User: The target is a DUF551 domain-containing protein from Bacillota: MARIKVFNKEYLTKELGLPYDCELIEDDIIDTTRWSIVHEIVFEDNGKFYMTTYSEGATEYQNERPWEYEDEVKCTEVELKEVKVKKWIPVED

The starting nanobody is: EVQLVESGGGLVKPGGSLRLSCAASGFTFSTYVMAWFRQAPGKEREFVSAIFIHGNARYARSVKGRFTISRDNAKNSLYLQMNSLRAEDTAVYYCAANSRNTIVRLAALWDYWGQGTLVTVSS

Backbone model:
């Protein structure tokens, strides 16, 4: 069961400097539309790691800001783990 | 065979500028996220900057405002313009590539690496 922590948006943007003014652990573009780019990010706060998403404008004429319409941001507590996955691998000689 | 070949390193005085280049071959450059990392003697390799396939860039806090990453997909080349250089910027700079549309700070998660180019900032 996922651990969720709700952060105040101003804490994220002003205290932690997310998403642009801090060193993010990971920043993954998960969707691109004509007007928006959606990022999934991992950041650290008080020794724990959290995952959440934000959107930004896709061009200089699109001025959507991260979490623009939200007062609070739900973040999932995460940790980096090594996992085994099954993949079809090409046979090599 | 994938190759990343860095160039443009050298000796420069504090406050000076250098432009690094990374020539890529052996993969479809335009579909890879590209990055610069650096490693000073006795220290771990650290993230400097990266650029998504669509041109959005991210910078380590220590270089933001001084360094500019760019890419030229037609030339299969990645660049790092380094201005206002400081002694702490002295390091071997590495070009890296990642097939996922993801910027990660952990060096171990990048797919391909160059051999590095030395930048020395000294009086």
């Amino acid at each position: 069961m996922a651990r969720i922590k709700v952060f105040n948006k101003e804490y994220l943007t002003k205290e932690l400097g997310l998403p642009y003014d801090c060193e993010l652990i990971e920043d993954d573009i998960i969707d691109t539309t004509r007007w928006s780019i959606v990022h999934e990010i991992v950041f650290e706060d008080n020794g724990k790691f959290y995952m959440t998403t934000y959107s930004e404008g896709a061009t200089e004429y699109q001025n959507e800001r991260p979490w623009e319409y939200e007062d609070e941001v739900k973040c999932t507590e995460v940790e980096l783990k090594e996992v085994k996955v099954k993949k079809w691998i090409p046979v090599e000689d | 065979e994938v190759q990343l070949v860095e160039s443009g390193g050298g000796l420069v005085k504090p406050g000076g500028s250098l432009r690094l280049s990374c020539a890529a071959s052996g993969f479809t450059f335009s579909t890879y996220v590209m990055a610069w990392f650096r490693q000073a003697p006795g220290k771990e390799r650290e993230f400097v900057s990266a650029i998504f396939i669509h041109g959005n860039a991210r910078y380590a806090r220590s270089v933001k405002g001084r360094f500019t990453i760019s890419r030229d997909n037609a030339k299969n080349s990645l660049y790092l313009q380094m201005n206002s250089l400081r002694a702490e910027d002295t390091a071997v700079y590495y070009c890296a590539a990642n097939s996922r549309n993801t910027i990660v700070r952990l060096a171990a998660l990048w797919d391909y690496w160059g051999q590095g180019t030395l930048v020395t900032v000294s009086s």

Where does it sit?

Model: Along an acidic stretch of the target. Numbering each chain sequentially, CDR3 residues Asn101, Ile103 and Arg105 pair backbone to backbone with target Ile29, Asp27 and Ile25, while CDR2 contributes Phe52 and Arg58. All structures and outcomes here are computed, not measured.

User: Would the binder mutations Phe52Gln and Thr102Lys disrupt binding?

Model: Yes, predicted binding weakens. Phe52 originally rests against target Asp27, Ile29 and His39, and Thr102 hydrogen-bonds to target Asp28. The variant has no reliable pose to compare.

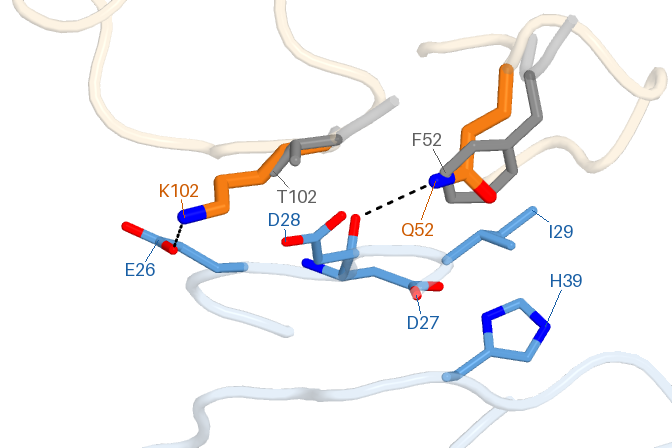
Phe52Gln and Thr102Lys, with old side chains gray, new ones orange, and target residues including Asp28 and His39 blue. Here and below, any dashes link polar atoms that lie close in one sampled model; a bond that most other predictions lack is treated as absent in the text.

User: Does Thr102Glu with Arg105Ile bind more tightly or more loosely?

Model: More loosely, by prediction, with no dependable pose. Isoleucine cannot keep Arg105's salt bridge to target Glu23, and glutamate may repel target Asp28.

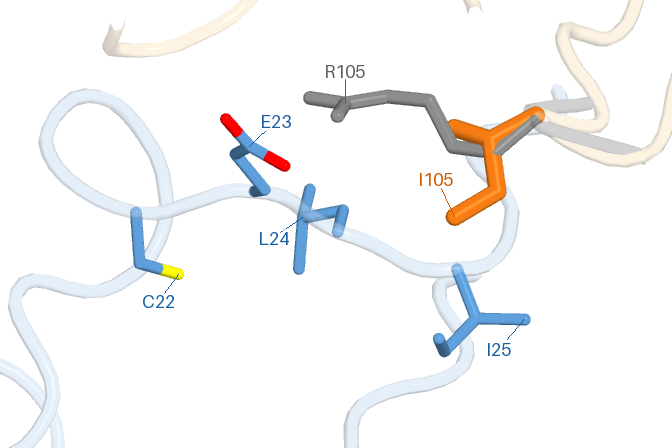
Arg105Ile, overlaid on the earlier pose, near target Glu23 and Ile25.

User: How do Thr102Phe and Val104Arg alter the interaction?

Model: It is predicted to diminish. Both original residues touch target Glu26. Larger ones may crowd that strand, though their placement is uncertain.

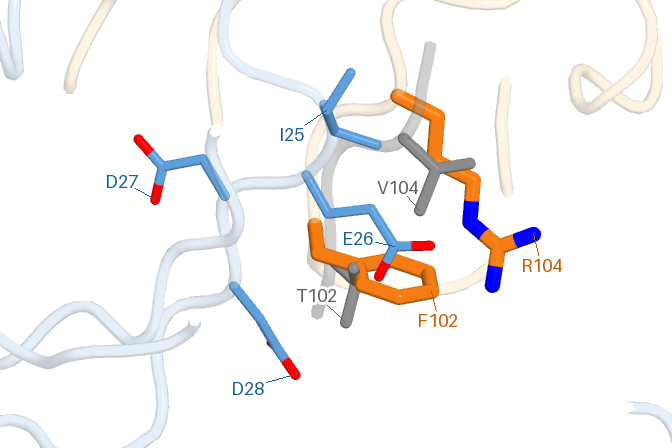
Thr102Phe and Val104Arg beside target Glu26 and Asp28.

User: How do Phe52Met and Arg105Met look?

Model: Poor; modelled binding deteriorates. No clear pose emerges, but methionine supplies neither Phe52's ring nor Arg105's charge.

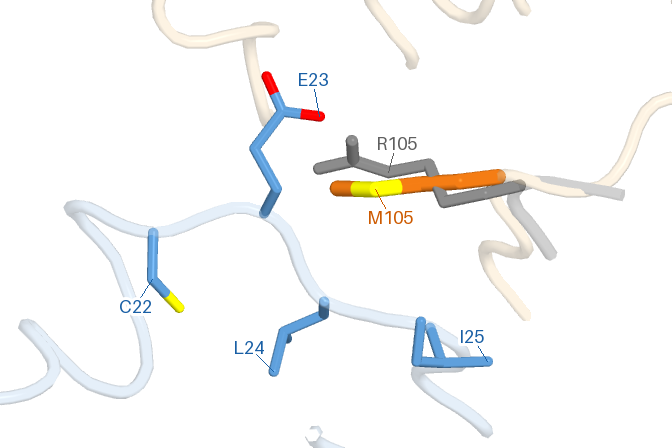
Arg105Met near target Glu23 and Ile25.

User: Ile103Val with Arg105Tyr: gain, loss, or wash?

Model: A predicted loss. Both positions originally pair with the target's backbone, and the uncertain pose leaves the cause open.

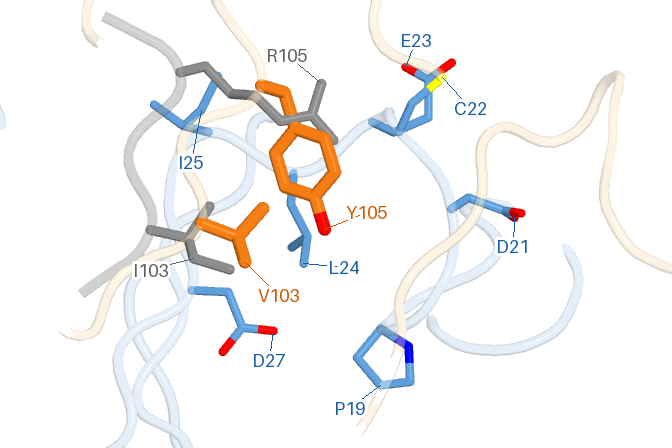
Ile103Val and Arg105Tyr with target Glu23, Ile25 and Asp27.

User: Do Phe52Trp and Ile103His make a better binder?

Model: No, a worse one is predicted, without a settled pose. Tryptophan might fit poorly where Phe52 meets target Ile29 and His39, or histidine might disturb the backbone pairing.

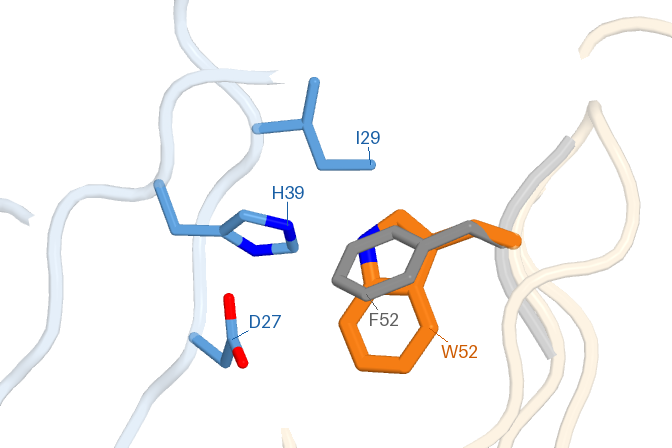
Phe52Trp, overlaid on the earlier pose, by target Asp27, Ile29 and His39.

User: Would Thr102Val and Arg105Tyr disrupt binding?

Model: Yes, binding is expected to suffer. The pose is unresolved, but the hydroxyl that bonds to target Asp28 and the charge facing target Glu23 are both gone.

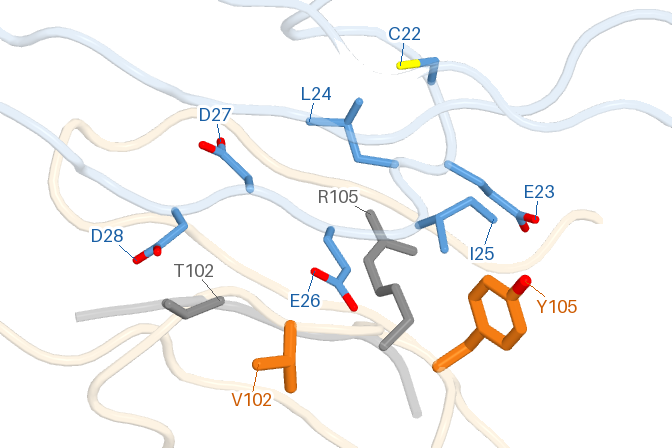
Thr102Val and Arg105Tyr near target Asp28 and Glu23.

User: Is Val104Ser with Leu109Arg tighter or looser than the start?

Model: Much tighter in the prediction, and it becomes the baseline. Val104 only leans on target Glu26; serine also hydrogen-bonds to it and to target Ile25's backbone. Arg109 adds a salt bridge to the same glutamate, where leucine has no steady contact. Either mutation, or both, could be responsible.

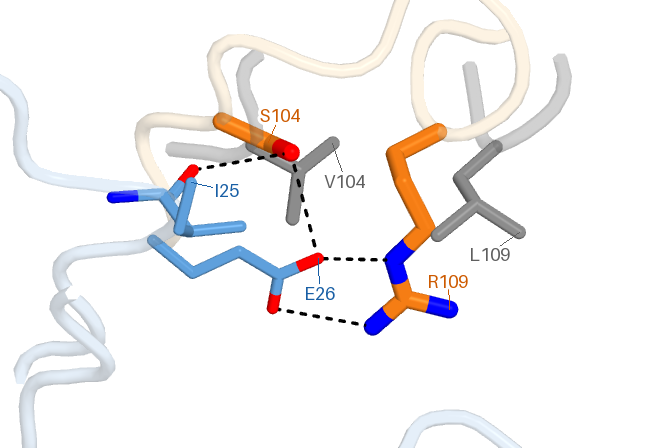
Val104Ser and Leu109Arg beside target Ile25 and Glu26.

User: What do Ile103Asn and Leu106Met do to the interaction?

Model: They weaken it in the model. Asn103 keeps the backbone bond to target Asp27, and Met106 still touches target Ile25 while also reaching Leu80. These contacts don't explain the decline.

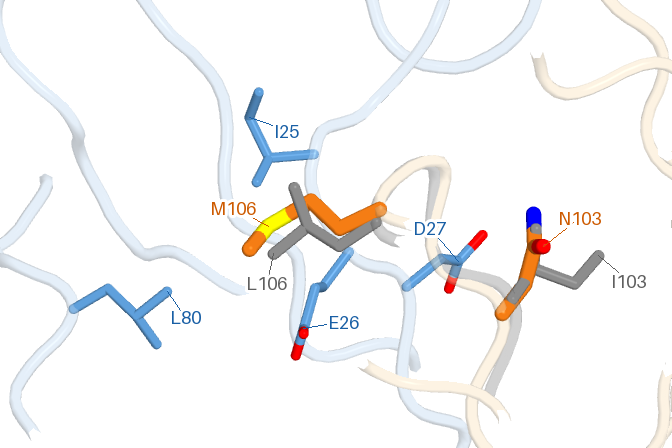
Ile103Asn and Leu106Met with target Ile25, Asp27 and Leu80.

User: How about His54Asn with Ala108Glu?

Model: Promising: predicted binding improves, and both join the baseline. Neither original residue has a steady contact. Asn54 only grazes target Ile29 and Ile37, and Glu108 brushes target Leu80, so the reason is unclear.

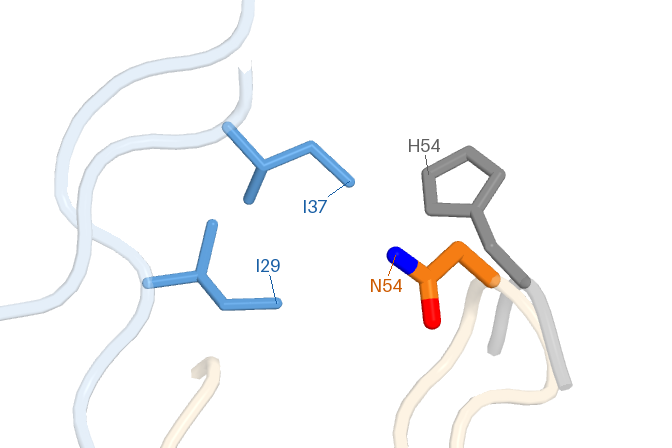
His54Asn near target Ile29 and Ile37.

User: Arg58Phe with Thr102Tyr: gain, loss, or wash?

Model: A large computed loss, with no trustworthy pose. Phenylalanine cannot reproduce Arg58's salt bridge to target Asp27 or its hydrogen bond to target Tyr54, and Tyr102 may be too bulky.

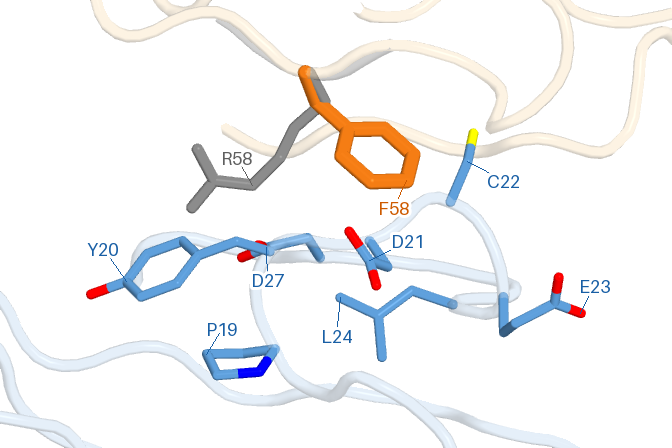
Arg58Phe, overlaid on the earlier pose, near target Tyr20 and Asp27.

User: Do Arg58Lys and Ser104Phe improve the binder?

Model: No, it is predicted to be far worse. Lysine keeps the links to target Asp27 and Tyr54, but Phe104 loses serine's hydrogen bonds to target Ile25 and Glu26, making it the likelier cause.

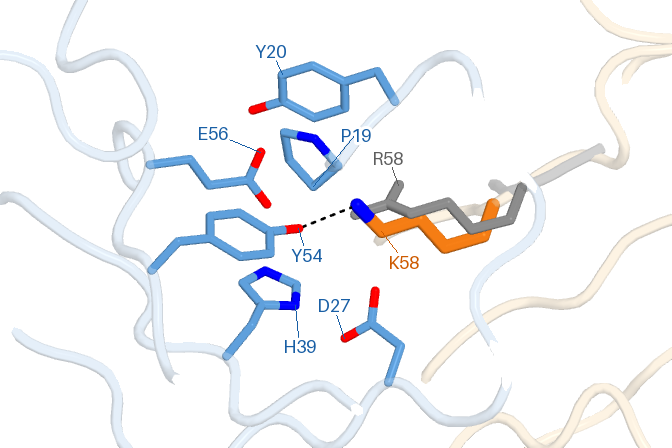
Arg58Lys with target Asp27 and Tyr54.

User: Would Thr102Glu and Ile103His disrupt binding?

Model: Yes, severely, the prediction says. The variant cannot be placed reliably, but replacing a hydrogen-bond partner of target Asp28 with another acid plausibly causes repulsion.

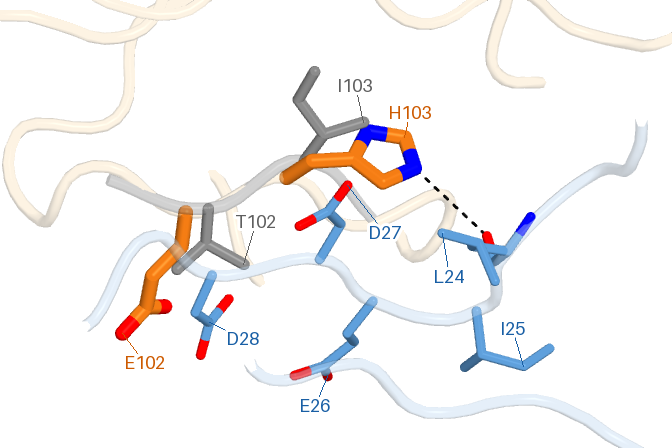
Thr102Glu and Ile103His beside target Asp27 and Asp28.

User: Does Thr102Ser with Arg105Ala bind more tightly or more loosely?

Model: More tightly, as modelled, and both enter the baseline. Ser102 keeps the hydrogen bond to target Asp28. Ala105 gives up the salt bridge to target Glu23 but retains the backbone pairing, while binder Phe47 now meets target Leu24. Smaller side chains may let the surfaces settle together.

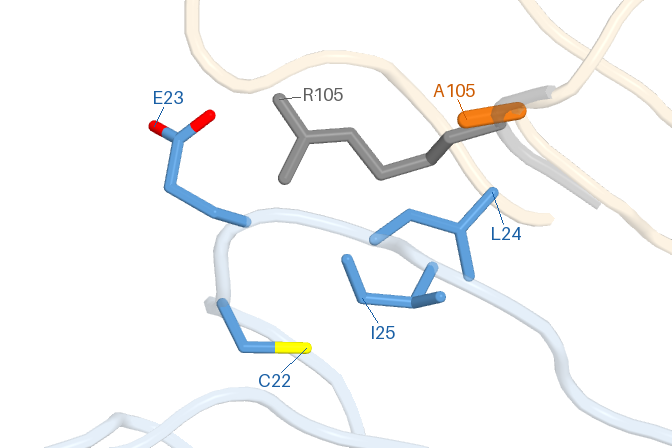
Arg105Ala near target Glu23, Leu24 and Ile25.

User: How do Ser104Ile and Ala105Met change the interaction?

Model: Its predicted strength falls sharply. Ile104 touches target Glu26 but lacks serine's hydrogen bonds. Met105 reaches target Glu23, while binder Phe47 loses contact with target Leu24.

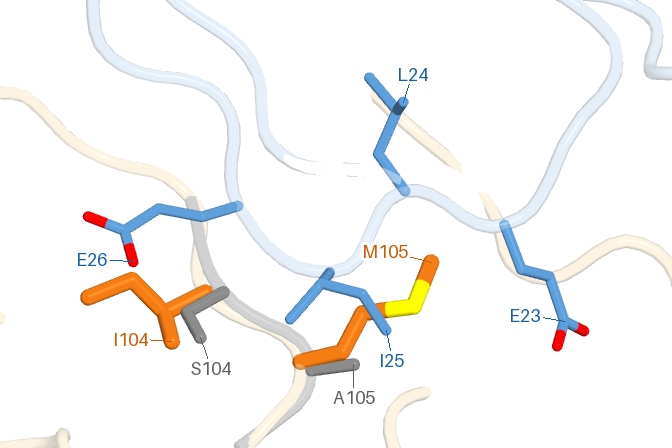
Ser104Ile and Ala105Met along target Glu23 to Glu26.

User: How do Asn101Ile and Ile103His look?

Model: Very poor; expected binding drops steeply. The original residues pair with the backbone of target Ile29 and Asp27. That pairing may be disturbed, but there is no firm pose to show it.

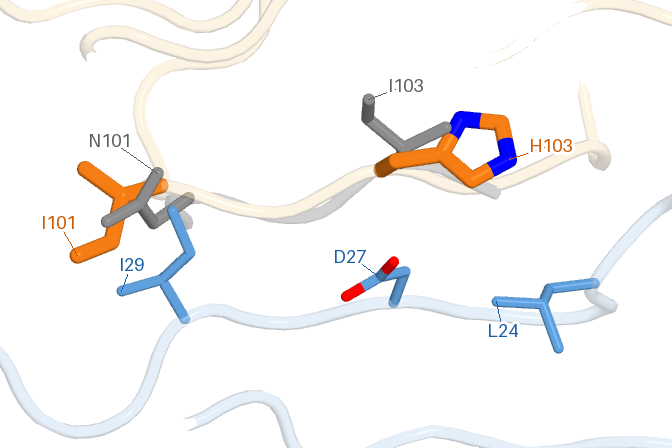
Asn101Ile and Ile103His near target Asp27 and Ile29.

User: Ser102Lys with Arg109Asn: gain, loss, or wash?

Model: A modelled loss. Lys102 gains a salt bridge to target Glu26 as position 109 trades its own for a hydrogen bond. The hydrogen bonds from Ser102 to target Asp28 and from Ser104 to target Ile25 disappear.

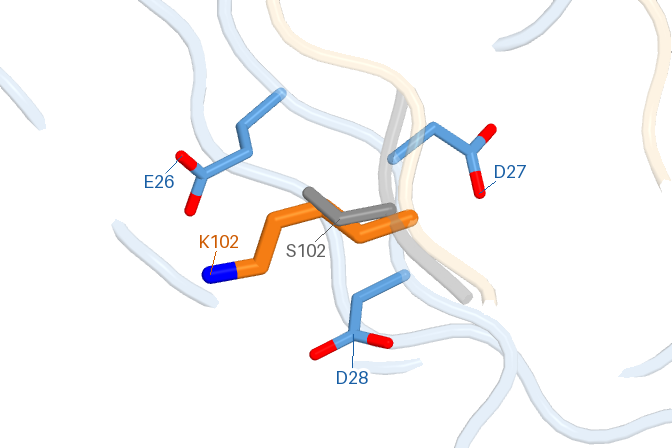
Ser102Lys beside target Glu26 and Asp28.

User: Do Asn101Phe and Ser102His make a better binder?

Model: No, a far worse one by prediction. Phe101 keeps the backbone bond to target Ile29 but not the packing, and His102 touches target Asp28 without hydrogen-bonding. Binder Ser104 again loses its bond to target Ile25.

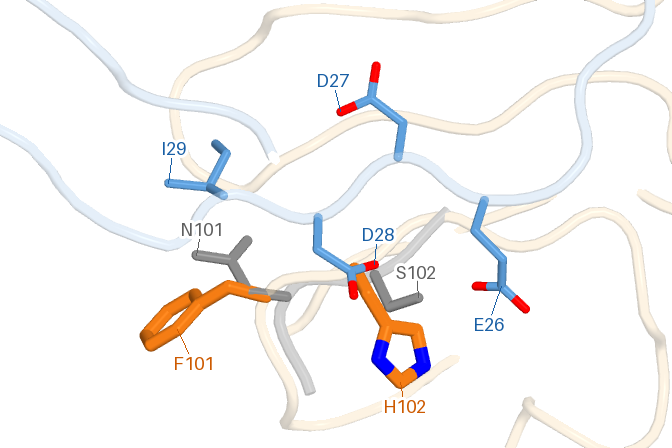
Asn101Phe and Ser102His by target Asp28 and Ile29.

User: Would Ser102Asp and Ser104Arg disrupt binding?

Model: Yes, predicted binding is much weaker, and the pose is uncertain. Both hydrogen-bonding hydroxyls are removed, and aspartate may repel target Asp28.

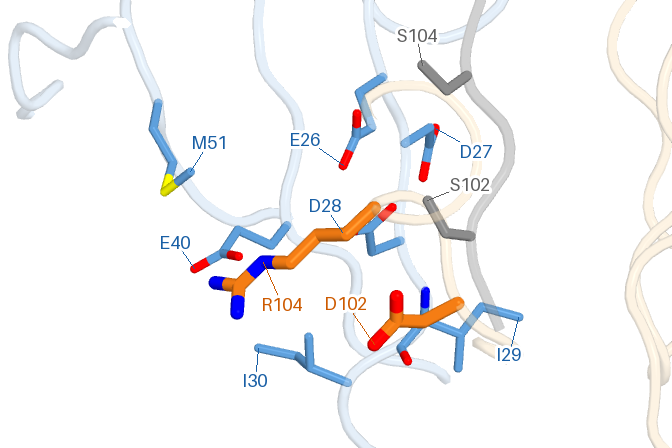
Ser102Asp and Ser104Arg, overlaid on the earlier pose, near target Glu26 and Asp28.

User: Which design comes out best?

Model: The one carrying His54Asn, Thr102Ser, Val104Ser, Arg105Ala, Ala108Glu and Leu109Arg. It has a confidently modelled interface and is predicted to bind far better than the start: EVQLVESGGGLVKPGGSLRLSCAASGFTFSTYVMAWFRQAPGKEREFVSAIFINGNARYARSVKGRFTISRDNAKNSLYLQMNSLRAEDTAVYYCAANSRNSISALAERWDYWGQGTLVTVSS

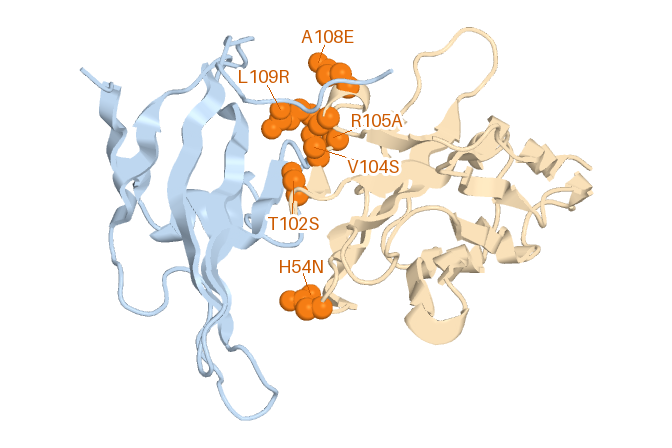
The final complex, with the target pale blue, the binder pale orange and mutated side chains as orange spheres.

User: What does this target want from a binder?

Model: The predictions favor a CDR3 whose positions 101, 103 and 105 pair with the backbone of target Ile29, Asp27 and Ile25, here through asparagine, isoleucine and alanine. Between them, small hydroxyl side chains at 102 and 104 suit target Asp28 and Glu26, with Arg109 countering the glutamate's charge. In CDR2, they favor keeping Phe52's ring against target Ile29 and His39, and Arg58's charge at target Asp27.

They disfavor acids at 102, bulk at 102 or 104, and replacing Asn101 or Ile103. Because every variant changes two residues together, these preferences for single positions remain inferences.